An arginine projects from a loop of the target, a UBP-type domain-containing protein, and three side chains of the starting nanobody gather around it. Beside it, tryptophans and tyrosines on the target's strands form an aromatic surface.

Target sequence: MFHKKKQCKHFKNITNTVSPKTQGCEECEKEGNTWNSLRMCLDCGHVGCDRASSGKHAEEHFKKTKHPIMVELPEKRWSWCYIHDSYY

Starting nanobody: QVQLVESGGGVVQPGRSLRLSCAASGFTISEGLMGWYRQAPGKQRELVAYINSNNGIIRYADSVKGRFTISRDNSKNTMYLQMNSLKPEDTAVYYCARTVIGPGSKTYWGQGTQVTVSS

The predicted pose of the binder on its target:
Amino acid sequence: MFHKKKQCKHFKNITNTVSPKTQGCEECEKEGNTWNSLRMCLDCGHVGCDRASSGKHAEEHFKKTKHPIMVELPEKRWSWCYIHDSYY
Amino acid sequence: QVQLVESGGGVVQPGRSLRLSCAASGFTISEGLMGWYRQAPGKQRELVAYINSNNGIIRYADSVKGRFTISRDNSKNTMYLQMNSLKPEDTAVYYCARTVIGPGSKTYWGQGTQVTVSS
Repeated sequence: MFHKKKQCKHFKNITNTVSPKTQGCEECEKEGNTWNSLRMCLDCGHVGCDRASSGKHAEEHFKKTKHPIMVELPEKRWSWCYIHDSYY
Repeated sequence: QVQLVESGGGVVQPGRSLRLSCAASGFTISEGLMGWYRQAPGKQRELVAYINSNNGIIRYADSVKGRFTISRDNSKNTMYLQMNSLKPEDTAVYYCARTVIGPGSKTYWGQGTQVTVSS
């Protein structure tokens, strides 16, 4: 706790009740493409592929929606804020 | 360049203990996400424990909670896994791993160290 990095202000509205909308990257499944790893938007449950994937759909989702916080799937080991460019 | 070297594996009887070490170079273990994984023959590699240094969270797989303890010594740039009350189902190759965290991620793996628990 005492050496724990504080979450940024964009976590204020995150309720931790959001469930993933799809099993894989939503866009890649429709396109028939593959991904490196997955992220879930903590505002709405969108599941998109990461920046190392060809589609970069989690970041594209941020660009379209301005939803700033995603979590790593499947183990939810860390979160990322696209506005602060920082992980938690 | 990132290197991870595991040591401390061996053959032990059920109920005994082992301590694994992961010596890291090319990065500072006090930053980022470090973890232990294991892979038994014919099974997928599974998470055993991790430390997220940014939020201070340590998590364990349910199968090892209360028996295994992850820790680190930043002055030696080394992560540890203390494994107590070992069971035959703990038999696996144990890997330490570093995950570079961000909107794109990459995991670096050590070579692994064998742990065998048998009578």

All structures here are computed, and every statement about binding rests on a prediction for the interface, with nothing measured. Residues are numbered sequentially along each chain, without an antibody numbering scheme.

The arginine is target Arg77, met by binder Leu33 of CDR1, Tyr37 of the framework and Tyr50 of CDR2. CDR2 also reaches target Lys5 and Tyr87, while CDR3 contacts target Arg39, Arg51, Trp78 and Trp80.

## Mutant 1: Leu33→Ile

With Leu33→Ile in CDR1, computed binding goes up. The leucine rests against target Arg77, whereas isoleucine reaches both Arg77 and Trp78. Binder Thr99 also gains packing and a hydrogen bond with Arg77, although binder Gly102 and Pro103 lose their backbone hydrogen bonds. Branching closer to the backbone appears to fit this spot better, and Ile33 is carried forward.

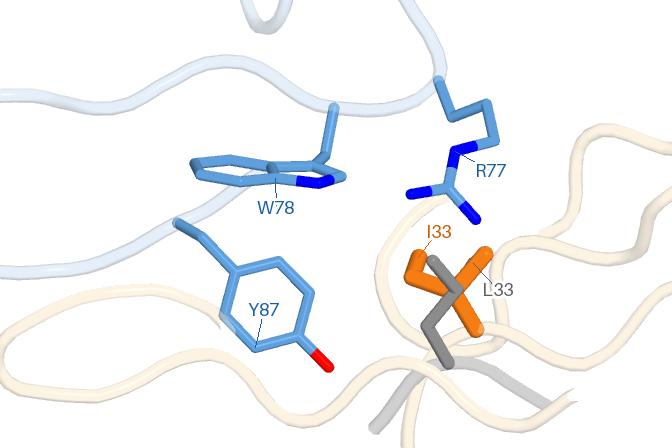
Leu33→Ile beside target Arg77, Trp78 and Tyr87, with the old side chain gray, the new one orange and target residues blue. Dashes in these pictures mark polar contacts in a single prediction; a bond that most other predictions lack is treated as absent in the text.

## Mutant 2: Asn55→Ser and Ile101→Val

Pairing Asn55→Ser in CDR2 with Ile101→Val in CDR3 has a positive predicted effect. Position 55 only grazes the target in either form. Val101 keeps target Trp78 and Tyr87 but gives up Trp80, which binder Pro103 now contacts. The backbone hydrogen bonds from binder Gly102 to target Arg39 and from Pro103 to target Arg51 return. The smaller valine may let the loop settle, though neither replacement is tested alone. Both are kept.

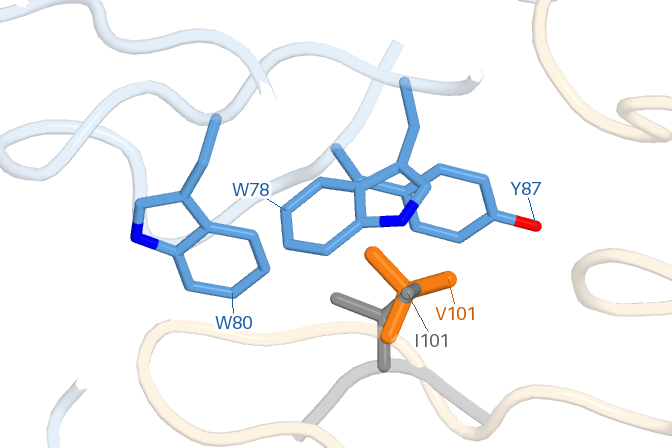
Ile101→Val with target Trp78, Trp80 and Tyr87.

## Mutant 3: Gly56→Phe and Pro103→Met

Gly56→Phe in CDR2 and Pro103→Met in CDR3 send computed binding sharply down. The mutant cannot be placed reliably on the target, so its contacts are unknown. Beforehand, Gly56 scarcely meets target Lys4, while Pro103 lies against target Arg51, Trp80 and Tyr82. Losing the rigid ring or adding bulk at the glycine could each be responsible. Neither replacement is retained.

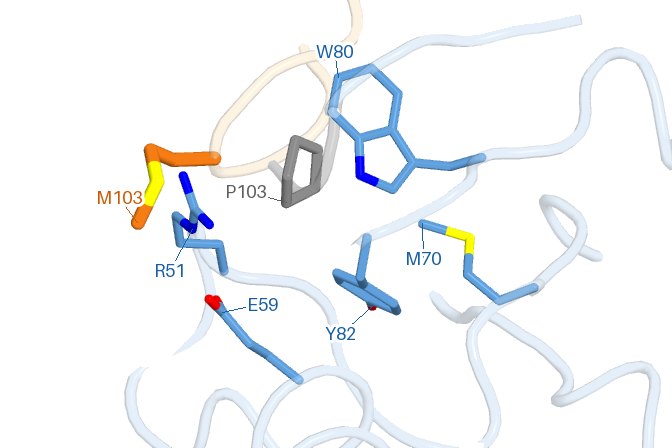
Pro103→Met laid onto the earlier design's pose, near target Arg51, Trp80 and Tyr82.

## Mutant 4: Ile33→Tyr and Ser55→Asn

For Ile33→Tyr with the reversion Ser55→Asn, the predicted effect is strongly negative. Tyr33 still lies against target Arg77 and Trp78 and adds a hydrogen bond to Arg77, but binder Thr99 loses its hold on that arginine. Asn55 remains peripheral. The large ring may displace a useful neighbor, although this pair cannot separate the two effects. Ile33 and Ser55 stay.

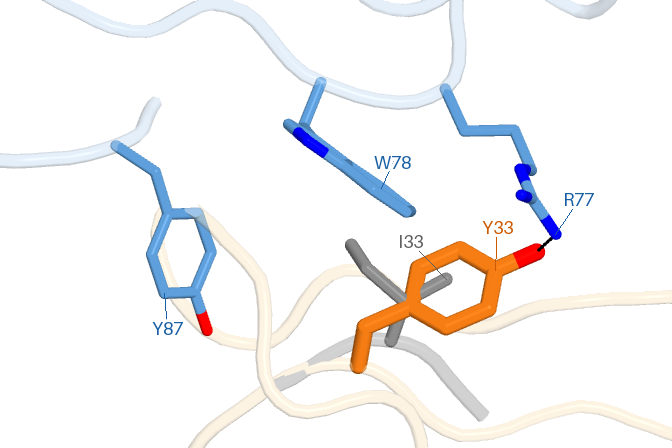
Ile33→Tyr among target Arg77, Trp78 and Tyr87.

## Mutant 5: Tyr50→Asn and Asn54→Pro

Two CDR2 replacements, Tyr50→Asn and Asn54→Pro, lower computed binding greatly and leave no trustworthy model of the complex. In the best design so far, Tyr50 leans on target Arg77, and Asn54 hydrogen-bonds to the backbones of target Lys5 and Tyr87. Proline lacks an amide hydrogen and restricts the chain, so it may disrupt that pairing, while asparagine at 50 offers less packing surface. Both are discarded.

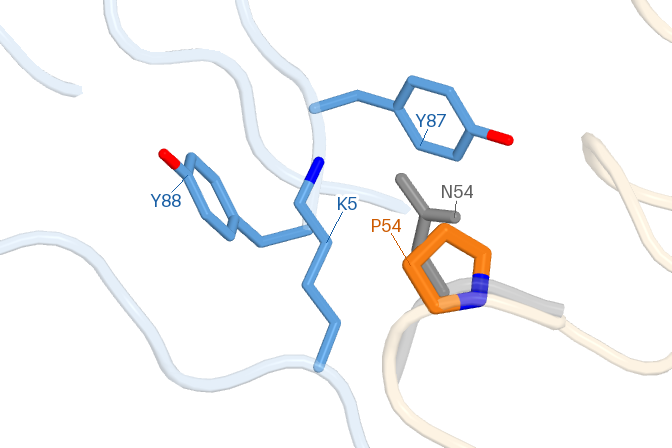
Asn54→Pro with target Lys5, Tyr87 and Tyr88.

## Mutant 6: Thr99→Gln

Thr99→Gln in CDR3 brings computed binding down. Glutamine keeps a hydrogen bond to target Arg77 and adds one to Trp78, but its packing shifts from the arginine to the tryptophan. Binder Ile33 also stops packing against Arg77. A close fit around the arginine seems worth more than an extra hydrogen bond, and Thr99 remains.

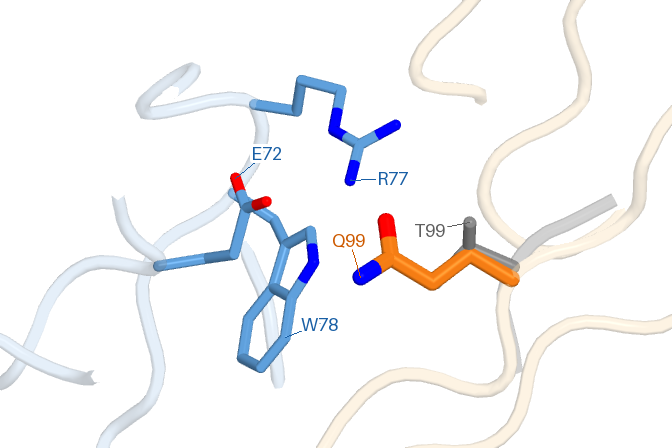
Thr99→Gln near target Glu72, Arg77 and Trp78.

## Mutant 7: Asn52→Glu and Gly56→Trp

When CDR2 takes Asn52→Glu and Gly56→Trp, computed binding falls steeply. Asn52 hydrogen-bonds to the target backbone at Arg77 and Tyr88; the longer glutamate bonds to Tyr87 instead. Trp56 finds target Phe2, but the backbone bonds from binder Gly32 to target Tyr87 and binder Asn54 to target Lys5 disappear. The larger side chains plausibly push the loops out of register, and the pair is dropped.

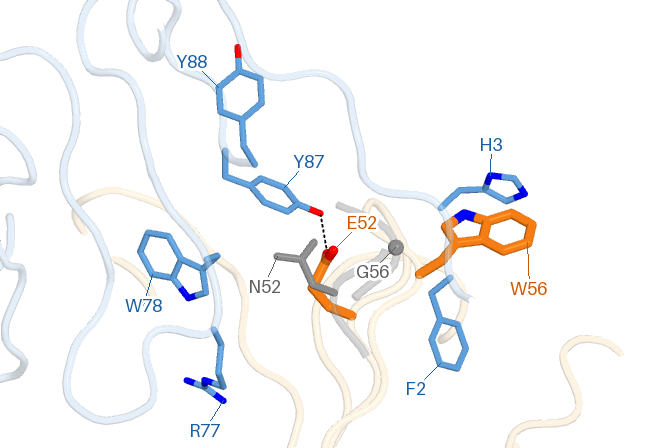
Asn52→Glu and Gly56→Trp with target Phe2, Arg77, Tyr87 and Tyr88.

## Mutant 8: Asn52→Thr and Pro103→Met

Combining Asn52→Thr with Pro103→Met has a large negative predicted effect. No dependable binding geometry emerges, so only the old contacts offer clues. Threonine may be too short to bridge the target backbone as Asn52 does, and methionine cannot constrain CDR3 as proline does. Their separate costs are unknown, and neither is adopted.

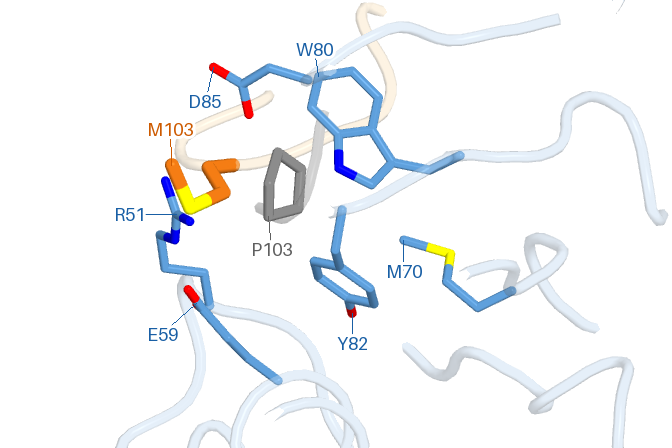
Pro103→Met superimposed on the earlier design's pose, beside target Arg51, Trp80, Tyr82 and Asp85.

## Mutant 9: Ser55→Asp and Pro103→Phe

After Ser55→Asp and Pro103→Phe, computed binding goes far down. Asp55 merely brushes target Lys4. Phe103 still touches target Arg51 but loses proline's backbone hydrogen bond to it, along with the packing against Trp80 and Tyr82. Binder Gly32 and Gly102 lose their hydrogen bonds too. The pattern suggests that a bigger hydrophobic group cannot stand in for proline's shape, though the aspartate may contribute. The mutant is set aside.

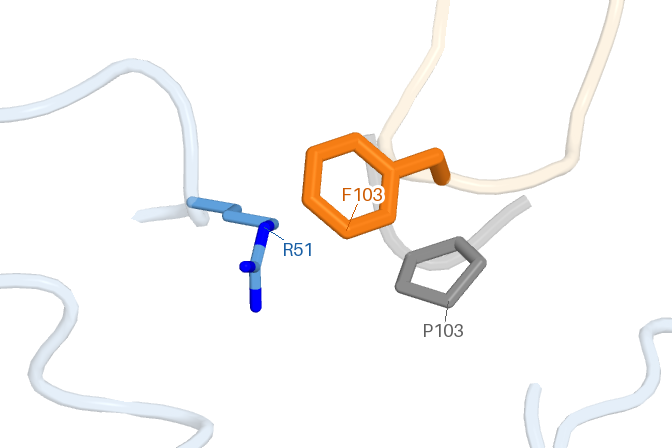
Pro103→Phe beside target Arg51, with the old binder laid onto the new pose.

## Mutant 10: Val101→Pro

Val101→Pro in CDR3 raises computed binding. Proline covers target Trp78 and Tyr87 as valine does, and binder Ile33 now reaches Tyr87 as well. The ring may hold the loop in a suitable shape while still presenting a compact nonpolar surface to the aromatics. Pro101 joins Ile33 and Ser55 in the best design so far.

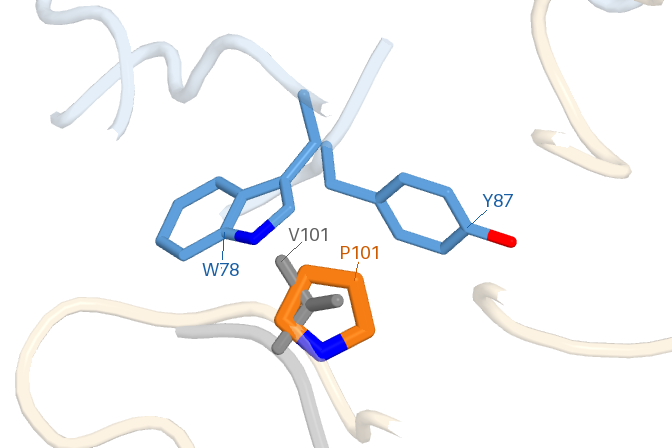
Val101→Pro with target Trp78 and Tyr87.

## Mutant 11: Ile33→Leu and Thr99→Leu

The predicted effect of Ile33→Leu together with Thr99→Leu is negative. Of isoleucine's three target partners, Arg77, Trp78 and Tyr87, Leu33 keeps only Trp78. Leu99 still rests on Arg77 but has no hydroxyl to hydrogen-bond with it. Either loss could matter, and the first agrees with mutant 1. Ile33 and Thr99 are retained.

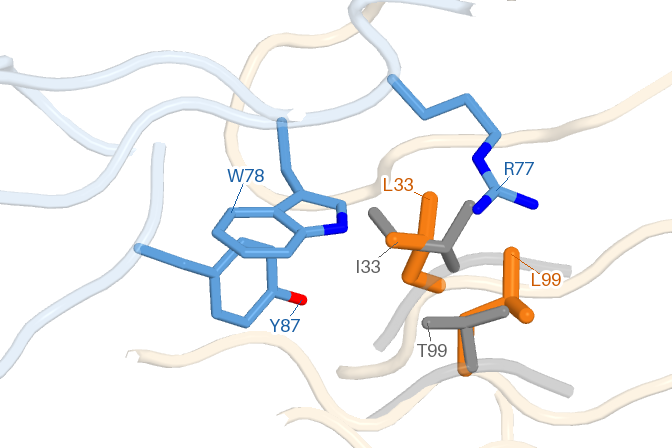
Ile33→Leu and Thr99→Leu around target Arg77, Trp78 and Tyr87.

## Mutant 12: Lys106→Tyr

Lys106→Tyr in CDR3 leaves computed binding about the same. Neither side chain makes a lasting contact with the target, which probably explains why exchanging a charge for an aromatic ring matters so little. Lys106 stays.

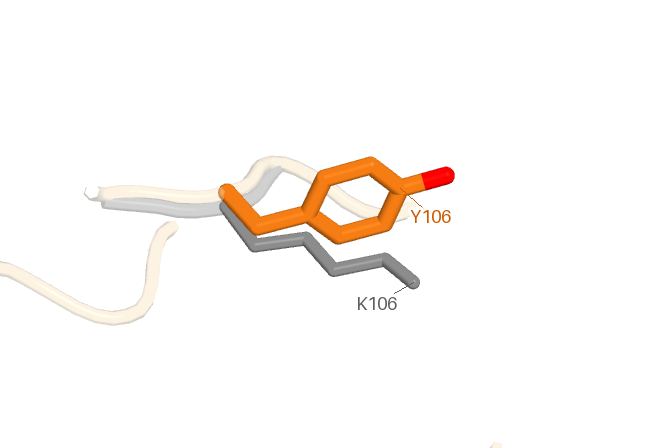
Lys106→Tyr, with no target residue near enough to draw.

## Mutant 13: Tyr50→Asp

With Tyr50→Asp in CDR2, computed binding goes down. A carboxylate might seem a natural partner for target Arg77, yet the short aspartate hardly reaches it, whereas tyrosine packs against it. A new hydrogen bond from binder Arg59 to the backbone of target Glu75 does not make up the difference. Broad contact appears more useful here than opposite charge, and Tyr50 is kept.

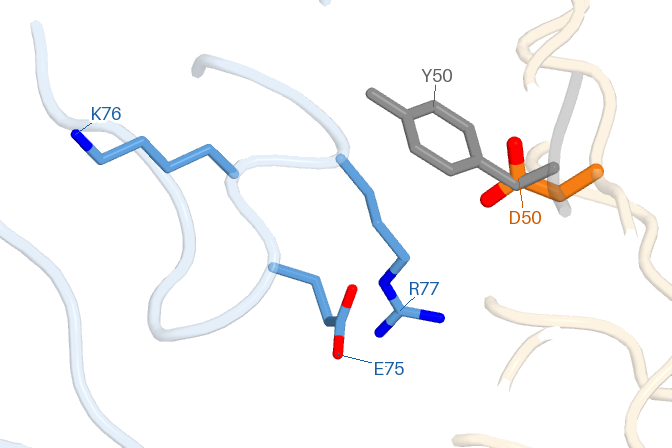
Tyr50→Asp facing target Glu75, Lys76 and Arg77.

## Mutant 14: Arg59→Ser

The predicted effect of Arg59→Ser in CDR2 is roughly neutral. The arginine only skims target Glu75, and serine makes no consistent contact. These opposite charges apparently contribute little despite their proximity. The replacement is not carried forward.

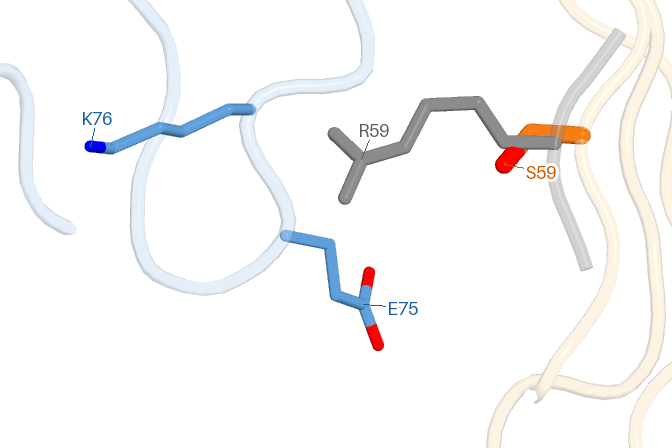
Arg59→Ser near target Glu75 and Lys76.

## Mutant 15: Ile33→Tyr

Made alone, Ile33→Tyr drives computed binding sharply down. As in mutant 4, tyrosine gains a hydrogen bond to target Arg77 while binder Thr99 loses both its bond and its packing there. Position 33 also loses contact with target Tyr87. The tyrosine is thus sufficient for a large predicted loss, probably by crowding the space around the arginine. Ile33 remains.

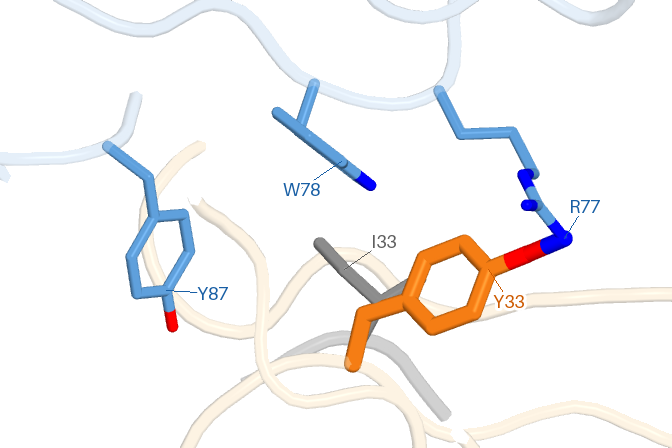
Ile33→Tyr next to target Arg77, Trp78 and Tyr87.

## Mutant 16: Glu31→Lys

Reversing a CDR1 charge with Glu31→Lys makes no appreciable difference to computed binding. Both side chains have only glancing contact with target Tyr87, suggesting a rim position with little preference for either charge. The design keeps Glu31.

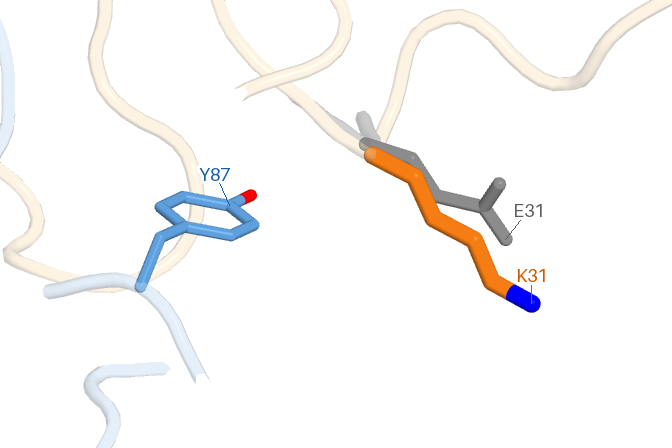
Glu31→Lys beside target Tyr87.

## Mutant 17: Ser105→Ala

Under Ser105→Ala in CDR3, computed binding holds about steady. Alanine gives up the hydrogen bond to target Arg39 but preserves the packing against Trp78. Either that bond is worth little, or a new contact between binder Arg72 and target Phe2 offsets its loss. Ser105 is left in place.

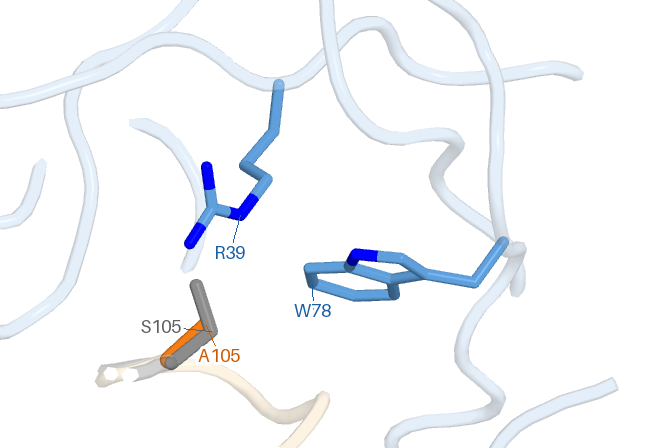
Ser105→Ala with target Arg39 and Trp78.

## Mutant 18: Asn52→Tyr

Asn52→Tyr has a strongly negative predicted effect. The ring packs against target Trp78, Tyr87 and Tyr88, and a bond to the Tyr88 backbone survives, but the one to the Arg77 backbone is lost. Target Tyr87 also loses hydrogen bonds with binder Gly32 and Asn54, and its packing with Ile33. The added bulk seems to disturb a closely fitted polar network, and Asn52 stays.

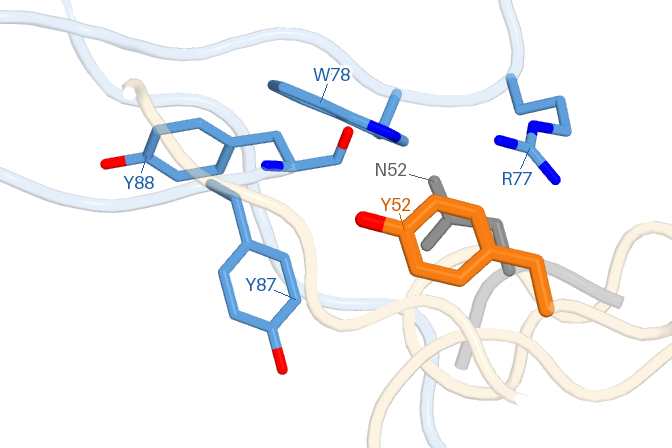
Asn52→Tyr among target Arg77, Trp78, Tyr87 and Tyr88.

## What the target wants from a binder

The best design overall is mutant 10, which differs from the start by Leu33→Ile, Asn55→Ser and Ile101→Pro. Its computed binding is far above that of the starting nanobody, and its interface is predicted with confidence.

Final sequence: QVQLVESGGGVVQPGRSLRLSCAASGFTISEGIMGWYRQAPGKQRELVAYINSNSGIIRYADSVKGRFTISRDNSKNTMYLQMNSLKPEDTAVYYCARTVPGPGSKTYWGQGTQVTVSS

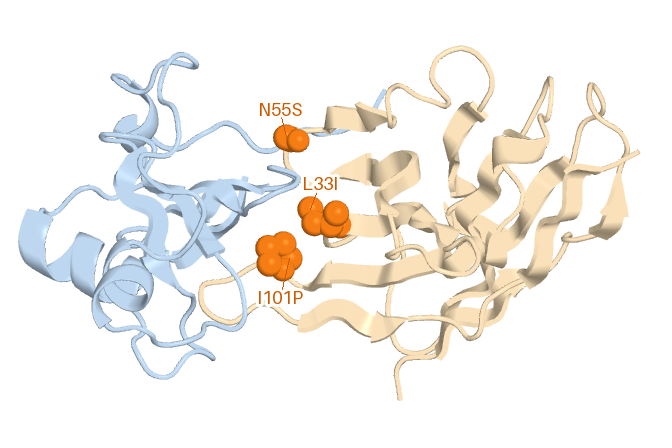
The final complex, with the target pale blue, the binder pale orange and side chains that differ from the start as orange spheres.

The predictions favor a binder that closely surrounds target Arg77, using a compact, β-branched isoleucine at 33, an aromatic ring at 50 and a small hydrogen-bonding threonine at 99. Framework Tyr37 and Leu47 contact target Arg77 and Glu75 respectively, though neither is varied here.

Over the target's aromatic surface, the models prefer compact, rigid residues, with binder Pro101 against Trp78 and Tyr87 and binder Pro103 against Trp80, Tyr82 and the nearby Arg51. They also favor short amides at binder positions 52 and 54 that bond to the target backbone, supported by backbone bonds from binder Gly32 and Gly102. The evidence for positions 54 and 103 comes only from paired replacements.

Binder positions 31, 59, 105 and 106 tolerate the replacements tried. The predictions argue against bulky rings at 33 and 52, longer side chains at 99 and a short acid at 50. At this site, a new contact that displaces established ones tends to lower computed binding.